# Reading a Nanobody Interface on Methionine Aminopeptidase

Target, methionine aminopeptidase from the Parcubacteria group (possibly one domain of it): MIAKTKKEIDILREGGRRLATHLQELSKMVKPGVTAHELEEKARAMVERDGDTPAFLHYRDSRAGDPYPSALCVSINDVIVHSPASENGGVIAEGDVVSLDFGIKHKGFYTDHAVTLIAGKKRDPKDEQMVKATYEATEAGIAAARLGNTTGDIGEAVEKVAKKYGLGFPKNLSGHGVGKKVHEEPHVPNYRDPRFDEPLEEGLVIAIEPMFARGSGDLYVDDDGHSYRTKDGSRTAHVEHTIIVTKNGPEILTKV

Starting binder, a nanobody (VHH) numbered straight along the chain: QVQLVESGGGLVQAGGSLRLSCAVSGRTFSMAIFGWFRQAPGKEREFVAGIFVYIDLTYVADSAKGRFTISRDNAKNSVYLQMDSLKPEDTALYYCAADELGFPTDPDDEDLYDYWGQGTQVTVSS

Backbone model:
């Protein structure tokens, strides 16, 4: 969306703050032995307590066909995105790379946010470097989200970090516009793609969401019809912020 | 080459407040995690608070919960511990610790932290 009024922006700020708070609470639960179902139950409880609505639950776009079955995505290791926490009974293991992706509707407006953590104490240094790189790419993409730039400049900033760390990424997944719906135009690429080079306007609300893999980044859709999994079995990370483009630069909405 | 330097310690009366600072110097790179630890005379060093930098996720030990707040300032490459409602039991040497790659769910493990400061003394009088 393009937010035009102070009231719209203040609602987006509060929604983003609530969402970020929920992901912090969920992040504290990411430990060996915890199930995706436990995280889903907590996510639903927090949103209900605040009087908000889960953004992903029952969501469908024109391509998916089927409604999304959970409020929370819990994507582990070689699953990069969209694993439904209510349907895929994963038990978090020592050293798992766990991505949490969540969205809420607050007073009519949507925000979207994802974080990645590594469970337990026995961690692969290459996984830690990948997760660090994914956060750095998100920060670089956000820093490029200024007036006078384009969505292509965001993609270039993200791509430079992937190349710096020698990481793969999928070319068929992107960030997106958000606010009135959970997924809107424009596409926000994670690499320089001349086809998706939209000007950034004041008040534009977008999700910037780098998705990195230790391998090629080529994906397939799992048997559940929702989860994206790497073809080569390589481990992955996903980080996402909802931001608003202002005259003074990008403002992160999904922060405490 | 990387150095952590704590400051802001001192003598304070019970119920008072102090703000500890940890400055990072030596070279330009980001830490993933910072922690504050403390050691009272005759006791083992214990975790006080930690911050996962990329999402500002904070952890506070039960003994300090509701009284201590950890924060950071990226522009100054610094981490702070705001200590309110101080008790005589908070008297200790307070250490700043950091790591470049730590993405912990259990930040109280001292082995997570490659870098340690020399500590700053906090003394709370009754």
């Amino acid at each position: 969306m393009i937010a035009k009024t102070k009231k719209e922006i203040d609602i987006l700020r509060e929604g983003g703050r609530r969402l970020a708070t929920h992901l912090q609470e969920l992040s504290k639960m990411v430990k060996p032995g915890v199930t995706a179902h436990e995280l889903e139950e907590k996510a639903r409880a927090m949103v209900e307590r605040d009087g908000d609505t889960p953004a992903f639950l029952h969501y469908r776009d024109s391509r998916a066909g089927d409604p999304y079955p959970s409020a929370l995505c819990v994507s582990i290791n070689d699953v990069i995105v969209h694993s439904p926490a209510s349907e895929n009974g994963g038990v978090i293991a020592e050293g798992d790379v766990v991505s949490l992706d969540f969205g809420i509707k607050h007073k009519g407006f949507y925000t979207d946010h994802a974080v990645t953590l590594i469970a337990g104490k026995k961690r692969d240094p290459k996984d830690e470097q990948m997760v660090k790189a994914t956060y750095e790419a998100t920060e670089a993409g956000i820093a490029a989200a200024r007036l006078g730039n384009t969505t292509g400049d965001i993609g270039e900033a993200v791509e430079k970090v992937a190349k710096k760390y020698g990481l793969g990424f999928p070319k068929n997944l992107s960030g997106h516009g958000v606010g009135k719906k959970v997924h809107e135009e424009p596409h926000v690429p994670n690499y320089r793609d001349p086809r998706f080079d939209e000007p950034l306007e004041e008040g534009l609300v977008i999700a910037i969401e780098p998705m990195f893999a230790r391998g090629s980044g080529d994906l397939y859709v799992d048997d559940d019809g929702h989860s994206y999994r790497t073809k080569d079995g390589s481990r992955t990370a996903h980080v996402e912020h909802t931001i608003i483009v202002t005259k003074n630069g990008p403002e992160i909405l999904t922060k405490v | 080459q990387v150095q952590l330097v704590e400051s802001g310690g001192g003598l304070v009366q019970a119920g008072g407040s102090l703000r500890l600072s940890c400055a990072v110097s030596g070279r330009t790179f980001s830490m993933a995690i910072f922690g504050w630890f403390r050691q009272a005379p005759g006791k083992e060093r214990e975790f006080v608070a930690g911050i996962f930098v990329y999402i500002d996720l904070t952890y506070v030990a039960d003994s300090a919960k509701g009284r201590f707040t950890i924060s950071r300032d990226n522009a100054k490459n610094s981490v702070y511990l705001q200590m309110d409602s101080l008790k005589p039991e908070d008297t200790a040497l307070y250490y700043c610790a950091a790591d470049e790659l730590g993405f912990p769910t259990d930040p109280d493990d001292e082995d997570l932290y490659d870098y340690w400061g020399q500590g700053t003394q906090v003394t709370v009088s009754s």

The structures here are computed, not measured, and each effect on binding is likewise a calculation, based on how a structure prediction model judges the interface.

## Asp106 to Asn

The template, here the starting nanobody, has Asp106 in CDR3, lying against the target's loop residue Lys121. The change swaps its carboxylate for a neutral amide of nearly the same size. What happens to computed binding?

Prediction: it goes down sharply, and the template stands. The model no longer places Asn106 with confidence, so there are no new contacts to read. A likely reason is charge: aspartate is negative and suits a lysine, while asparagine is neutral.

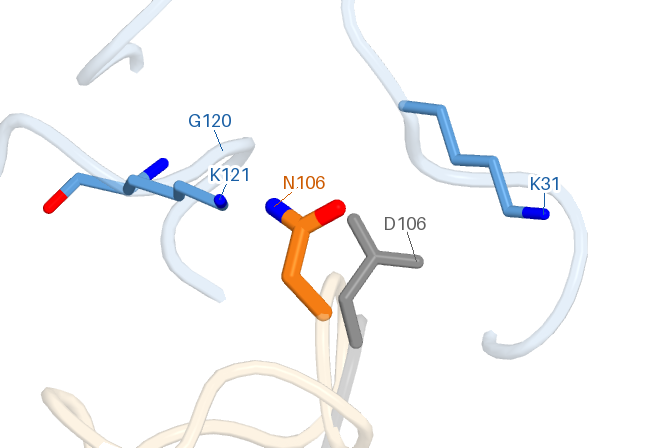
Asp106 to Asn, with the old side chain in gray, the new one in orange and the target's Lys31, Gly120 and Lys121 in blue. Dashes in these pictures mark polar contacts in a single prediction; the text counts only contacts that most of the models share.

## Leu101 to Ile with Asp109 to Asn

Both changes are in CDR3. In the template, Leu101 rests on the target's helix residues Glu128 and Lys132, and Asp109 packs against the target's Lys121 and forms a salt bridge with it. Does the pair help or hurt?

Prediction: this design ranks far worse, and the template is kept. Ile101 still meets Glu128 but loses Lys132, and Asn109 only grazes Lys121. The binder's Asp106 picks up a salt bridge with Lys121, which evidently does not compensate. Losing the negative charge at 109 may matter, but the two changes came together and their shares can't be separated.

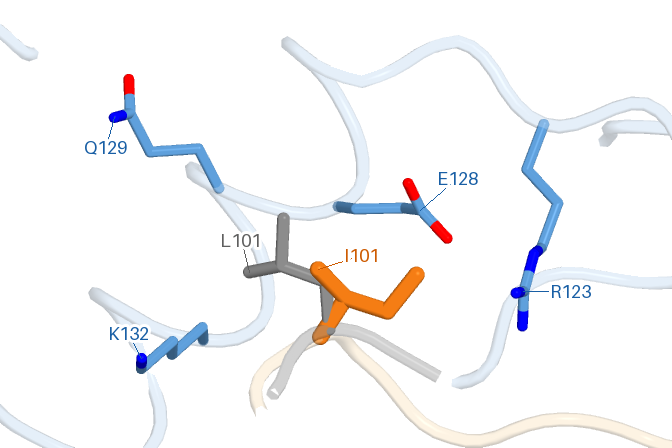
Leu101 to Ile, with the target's Arg123, Glu128, Gln129 and Lys132.

## Tyr54 to His with Ile55 to Phe

These neighbors sit in CDR2. Tyr54 lies on the target's helix residues Tyr135 and Glu139. Ile55 packs on Val115, in a target strand, while its backbone hydrogen-bonds to the target's Gln24. How does the design fare with a smaller, more polar ring at 54 and a bulkier one at 55?

Prediction: a large loss, so the template remains. Neither new side chain gets a reliable position. Phenylalanine may be too big for the space isoleucine fills, or histidine too polar for its place; this design can't say which.

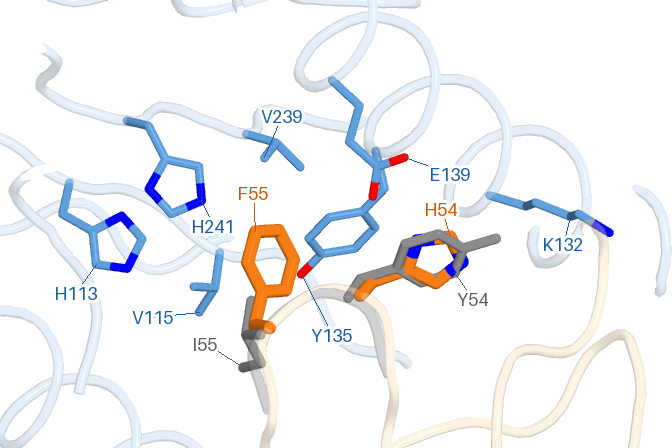
Tyr54 to His and Ile55 to Phe, laid onto the earlier design's pose, with the target's His113, Val115, Lys132, Tyr135, Glu139, Val239 and His241.

## Ile55 to Lys with Phe103 to Ile

Ile55 is the CDR2 residue that packs on the target's Val115. Phe103, in CDR3, spreads over four residues of one target helix: Glu128, Val131, Lys132 and Tyr135. What follows when the first becomes charged and the second loses its ring?

Prediction: computed binding falls steeply, and the template is unchanged. The model finds no dependable arrangement for either residue. A lysine facing a valine is a plausible problem, as is the missing aromatic surface at 103, but the blame can't be divided.

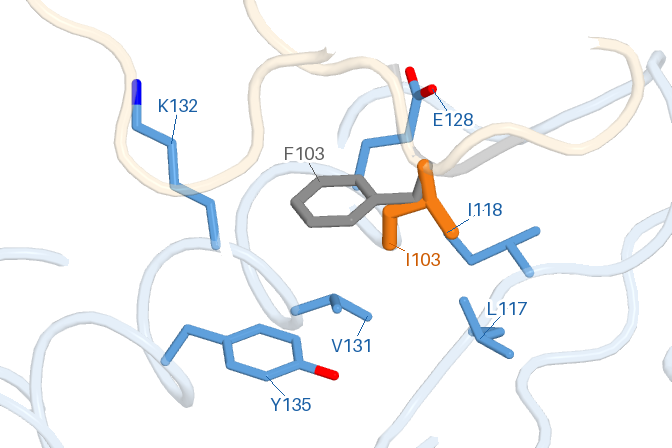
Phe103 to Ile, laid onto the earlier design's pose, with the target's Leu117, Ile118, Glu128, Val131, Lys132 and Tyr135.

## Tyr54 to Gly with Asp106 to Asn

Tyr54 in CDR2 covers the target's Tyr135 and Glu139, and Asp106 in CDR3 lies on the target's Lys121. Glycine removes a whole side chain; asparagine removes a charge. Where does the design rank?

Prediction: far worse than the template, which carries on. Contacts at both positions become uncertain. Asp106 to Asn gave a large predicted loss by itself, so it may account for much of this one, and glycine's own effect stays unknown.

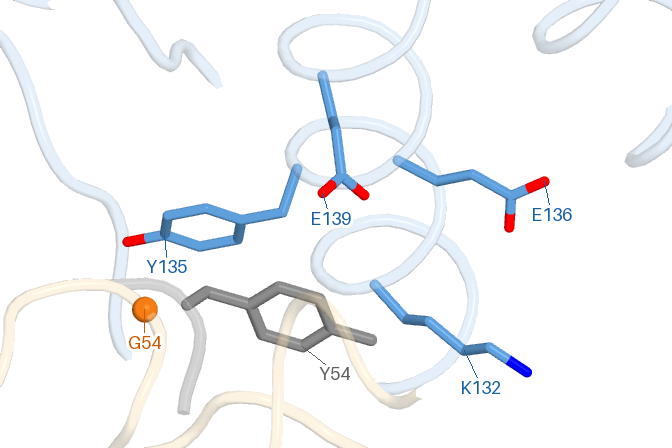
Tyr54 to Gly, with the target's Lys132, Tyr135, Glu136 and Glu139.

## Ile55 to Met with Leu101 to His

Ile55 packs on the target's Val115 and bonds to Gln24 through its backbone; Leu101 rests on the target's Glu128 and Lys132. Methionine stays hydrophobic but is more flexible, whereas histidine is polar. Is the exchange tolerated?

Prediction: no, the loss is large, and the template holds its place. Yet Met55 keeps both old contacts and adds Tyr135, while His101 keeps Glu128 and gives up Lys132. Elsewhere, the binder's Tyr54 gains Lys132, Tyr59 gains Lys28 and Phe103 gains Arg123, while Asp56 loses its backbone hydrogen bond to Gln24. These contacts don't explain so large a drop.

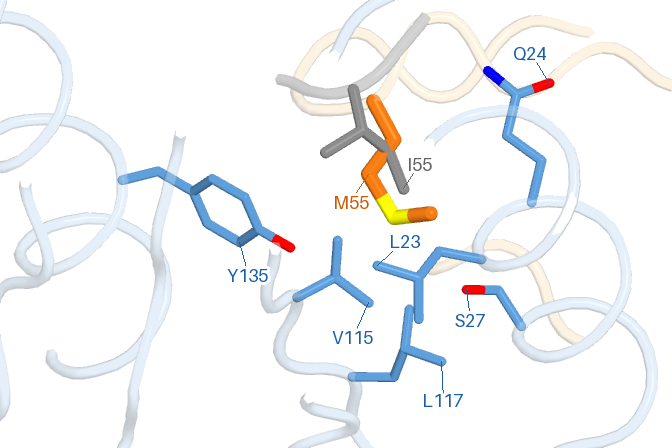
Ile55 to Met, with the target's Leu23, Gln24, Ser27, Val115, Leu117 and Tyr135.

## Phe103 to Leu with Thr105 to His

Both residues are in CDR3. Phe103 covers the target's Glu128, Val131, Lys132 and Tyr135. Thr105 packs on the target's loop residue Val30, and its side chain hydrogen-bonds to that residue's backbone. Can leucine and histidine take over?

Prediction: computed binding goes far down, and the template is retained. No trustworthy contacts remain at either site. Leucine is hydrophobic but has no ring, and histidine is bulkier than threonine; either could contribute.

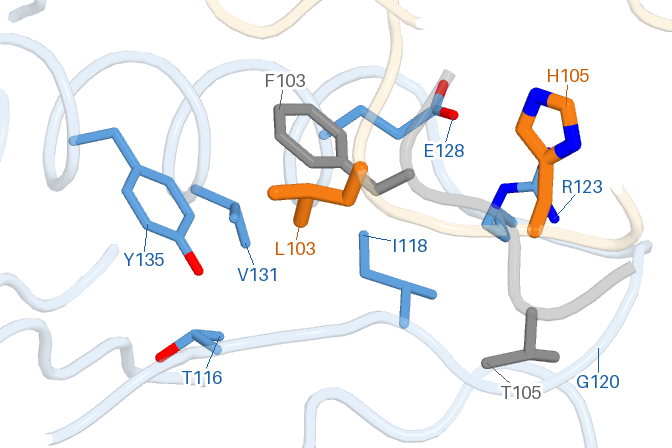
Phe103 to Leu and Thr105 to His, laid onto the earlier design's pose, with the target's Thr116, Ile118, Gly120, Arg123, Glu128, Val131 and Tyr135.

## Thr58 to Gly with Phe103 to Tyr

Thr58, in CDR2, just brushes the target's Lys28. Phe103 holds its broad patch on the target helix from Glu128 to Tyr135. Tyrosine keeps the ring and adds a hydroxyl. Is that a gentle change?

Prediction: not by this calculation, which gives a large loss and leaves the template in place. Neither residue is positioned with confidence. The added hydroxyl may fit poorly against a partly hydrophobic patch, though glycine at 58 could share the fault.

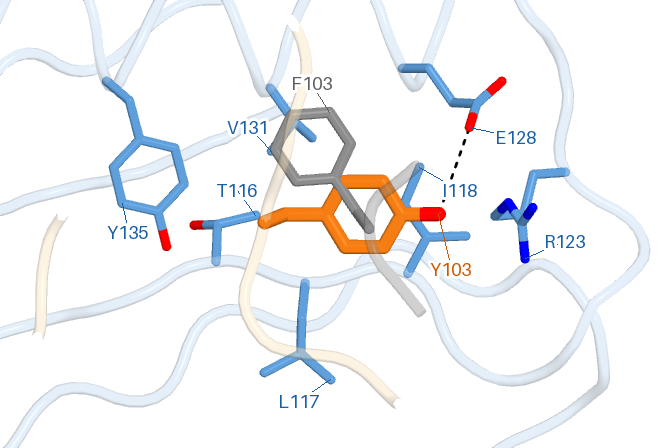
Phe103 to Tyr, with the target's Thr116, Leu117, Ile118, Arg123, Glu128, Val131 and Tyr135.

## Tyr54 to Phe with Phe103 to Trp

Here both positions stay aromatic. Tyr54 touches the target's Tyr135 and Glu139; Phe103 touches Glu128, Val131, Lys132 and Tyr135. Does a lost hydroxyl at 54 and a larger ring at 103 improve matters?

Prediction: the design ranks worse, though not drastically, and the template stays. Phe54 now meets Lys132 and Tyr135. Trp103 reaches the target's Leu117, Ile118 and Arg123, keeps Glu128 and Val131, and hydrogen-bonds to Glu128, but leaves Lys132 and Tyr135. The binder's Asp109 also stops packing on Lys121. Tryptophan's size probably redistributes contacts more than it adds to them, though Phe54 may play a part.

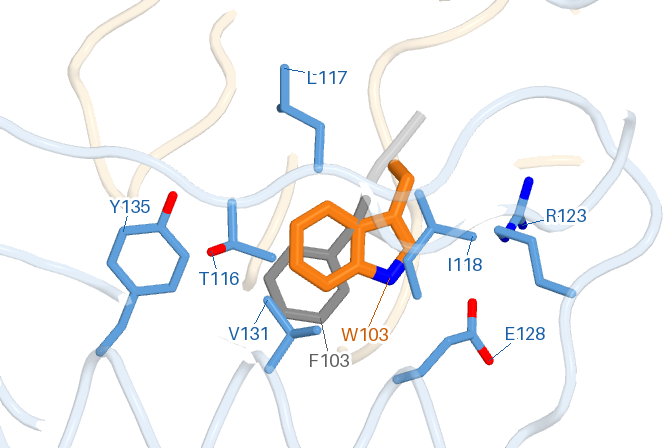
Phe103 to Trp, with the target's Thr116, Leu117, Ile118, Arg123, Glu128, Val131 and Tyr135.

## Leu57 to Tyr

Leu57, in CDR2, packs on the target's helix residues Gln24 and Lys28. What does a large aromatic side chain do there, with nothing else altered?

Prediction: a predicted loss, so the template is not replaced. Tyr57 touches the target's Leu23, Gln24 and Val115 and hydrogen-bonds to His113. Tyr54 gains Lys132, Ile55 gains His241, and Thr58 gains a backbone hydrogen bond to Gln24. However, Ile55 loses Val115, and both Ile55 and Asp56 lose their backbone bonds to Gln24. The bulkier side chain seems to win its contacts at its neighbors' expense.

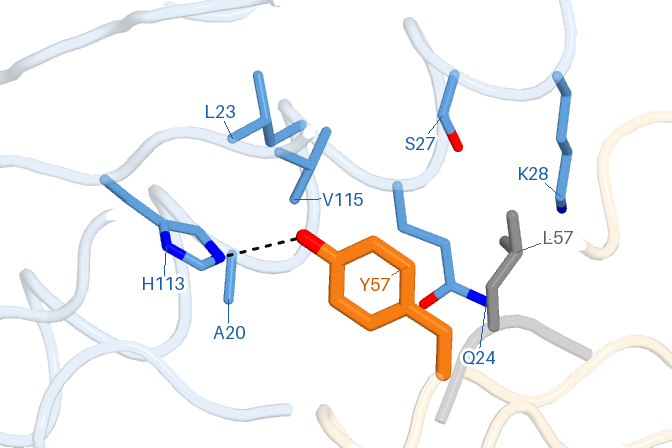
Leu57 to Tyr, with the target's Ala20, Leu23, Gln24, Ser27, Lys28, His113 and Val115.

## Tyr54 to Phe with Leu57 to Ser

Both are CDR2 positions: Tyr54 on the target's Tyr135 and Glu139, Leu57 on its Gln24 and Lys28. The first change drops a hydroxyl, and the second trades a hydrophobic side chain for a small polar one. What is the result?

Prediction: far worse, and the template survives. The model gives no reliable contacts for either residue. Serine offers much less hydrophobic surface than leucine, a likely weakness, but Phe54 can't be cleared.

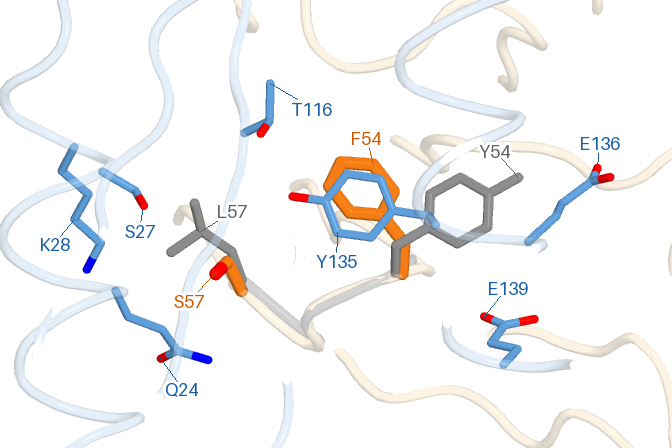
Tyr54 to Phe and Leu57 to Ser, laid onto the earlier design's pose, with the target's Gln24, Ser27, Lys28, Thr116, Tyr135, Glu136 and Glu139.

## Pro104 to Ser

Pro104, in CDR3 between Phe103 and Thr105, makes only slight contact with the target's Arg123. Serine is smaller and can hydrogen-bond through its side chain. Does this single change matter?

Prediction: computed binding goes up by a large margin, and this design becomes the new template. Ser104's side chain hydrogen-bonds to the backbone of the target's Gly120. Nearby, Glu100 gains a backbone hydrogen bond to Lys132, Phe103 pairs backbone to backbone with Ile118, and Thr105 packs on Leu117. The polar hydroxyl, which proline lacks, probably helps this loop engage the target.

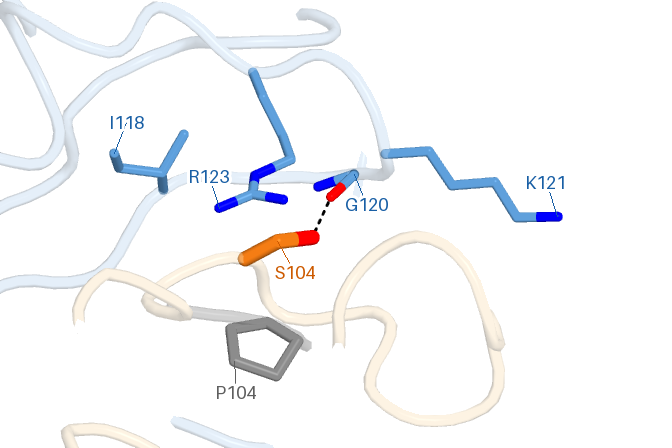
Pro104 to Ser, with the target's Ile118, Gly120, Lys121 and Arg123.

## Tyr54 to Arg

In the new template, Tyr54 still rests on the target's Tyr135 and Glu139. Arginine could pair with that glutamate. Is the trade worthwhile?

Prediction: the design ranks far worse, and the Ser104 template continues. The salt bridge with Glu139 does form, and Arg54 still touches Tyr135. But Ser30 and Glu100 lose their backbone hydrogen bonds to the target's Lys132, and Phe103 no longer packs on Ile118. Arginine has no aromatic ring to set against Tyr135, and one salt bridge apparently doesn't make up for that.

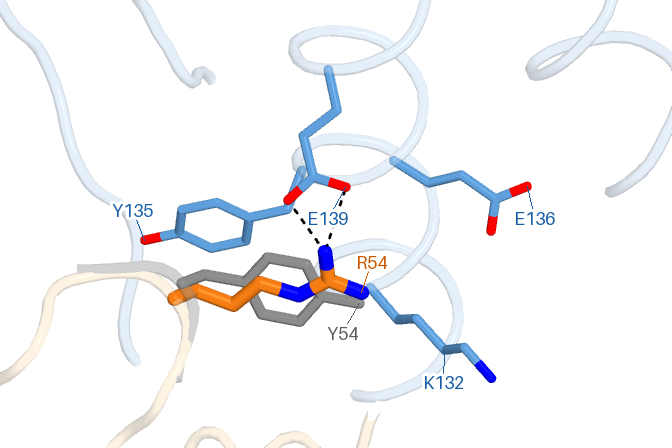
Tyr54 to Arg, with the target's Lys132, Tyr135, Glu136 and Glu139.

## Phe103 to Asn with Asp109 to Tyr

In the template, Phe103 packs on the target's Ile118, Glu128, Val131, Lys132 and Tyr135 and pairs with Ile118 through its backbone. Asp109 makes only light contact with Lys121. How does the design do with a polar residue at 103 and an aromatic one at 109?

Prediction: a predicted loss, and the template is kept. Tyr109 packs on Lys121 and hydrogen-bonds to its backbone. Asn103 packs only on Leu117 and Ile118, with its side chain bonding to the backbone of Ile118, and Thr105 loses its backbone pairing with Ile118. The small polar side chain probably can't replace the ring's contact with the helix, though Tyr109 isn't tested separately.

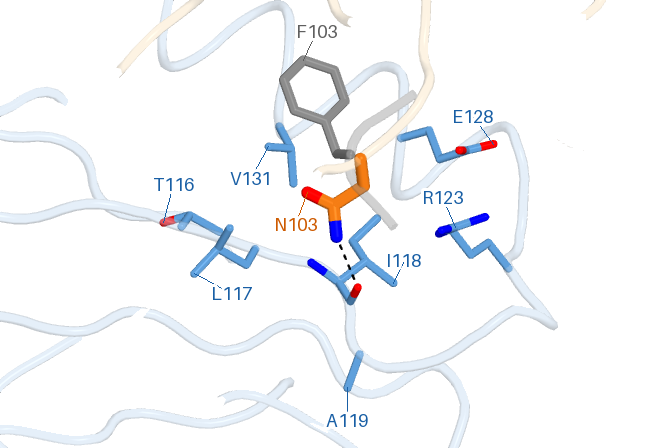
Phe103 to Asn, with the target's Thr116, Leu117, Ile118, Ala119, Arg123, Glu128 and Val131.

## Phe29 to Ser with Ser30 to Lys

These neighbors are in CDR1. Phe29 has no steady contact with the target, and Ser30 makes a backbone hydrogen bond to the target's Lys132. What do a small polar residue and a positive charge do here?

Prediction: the design ranks better, and it becomes the template. Ser29 hydrogen-bonds to Lys132. Lys30 keeps the backbone bond and adds a salt bridge with the target's Glu139, while Phe103 gives up its contact with Glu128. Opposite charges at 30 and Glu139 offer a sensible explanation, but the credit belongs to the pair.

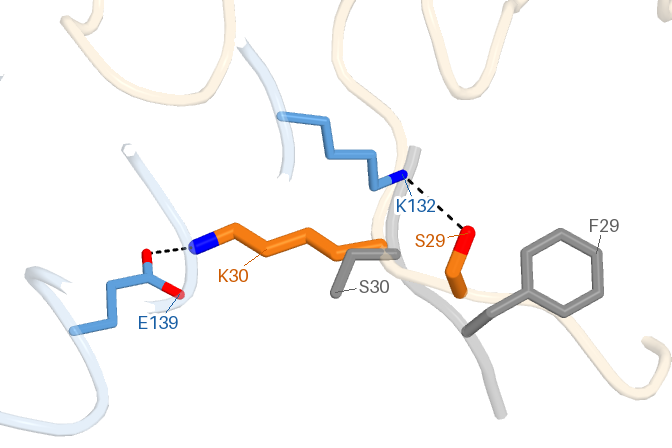
Phe29 to Ser and Ser30 to Lys, with the target's Lys132 and Glu139.

## Pro107 to Val with Asp108 to Glu

Both residues are in CDR3, and neither has a steady contact with the target. Valine replaces a proline; glutamate keeps the negative charge on a longer side chain. Can changes away from direct contact count?

Prediction: yes, computed binding goes up, and both changes are carried forward. Val107 and Glu108 still touch nothing steadily. Around them, Phe52 gains the target's Leu117, Tyr54 gains Lys132, and Ser104's side chain bonds to the backbone of Lys122 instead of Gly120. Tyr59 loses Lys28, and Asp106 loses a salt bridge with Lys121. The contacts don't clearly explain the gain.

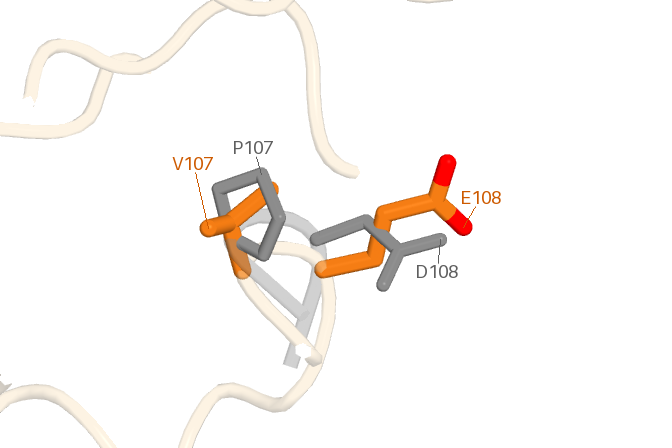
Pro107 to Val and Asp108 to Glu, with no target residue close enough to be drawn.

## The best design

The last template is the overall best, predicted to bind far better than the starting nanobody. It carries Ser29, Lys30, Ser104, Val107 and Glu108: QVQLVESGGGLVQAGGSLRLSCAVSGRTSKMAIFGWFRQAPGKEREFVAGIFVYIDLTYVADSAKGRFTISRDNAKNSVYLQMDSLKPEDTALYYCAADELGFSTDVEDEDLYDYWGQGTQVTVSS

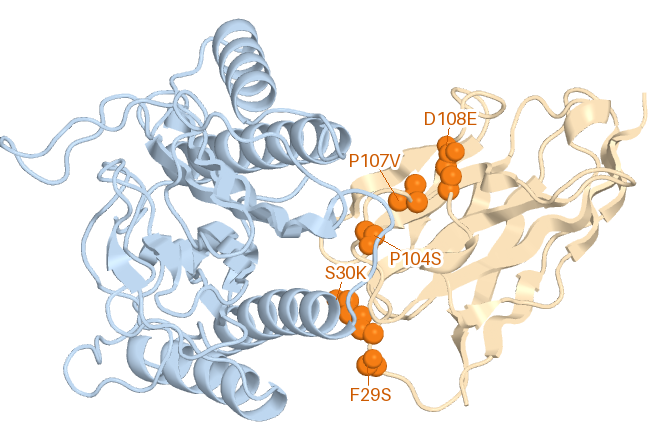
The whole final complex, with the target in pale blue, the binder in pale orange and the side chains that differ from the start as orange spheres.

## What this target wants from a binder

The predictions favor an aromatic CDR3 residue at 103, set against the target helix around Val131, Lys132 and Tyr135. Phenylalanine outranks every design with isoleucine, leucine, tyrosine, tryptophan or asparagine there, although each came with a second change.

In CDR2, they favor tyrosine at 54, against Tyr135 and Glu139. Arginine alone does far worse, even with a salt bridge; histidine, glycine and phenylalanine appear only in losing pairs. Isoleucine at 55 and leucine at 57 suit the area around Gln24, Lys28 and Val115. Tyrosine at 57 is unfavorable by itself, while the evidence against other residues at 55 comes from pairs.

Near the target's Lys121, aspartate is preferred at 106, where asparagine alone brings a large predicted loss. Keeping aspartate at 109 is also prudent, but less certain. At 104, serine is the clearest single improvement, reaching the target's backbone where proline could not. In CDR1, the combination of Ser29 and Lys30 is favored, with the lysine facing Glu139.

What to avoid, on these predictions, is giving up the ring at 54 for a charge, putting bulk at 57, or neutralizing Asp106. A new contact is no guarantee of a gain, and the pair at 107 and 108 shows that a predicted gain can come without any direct contact.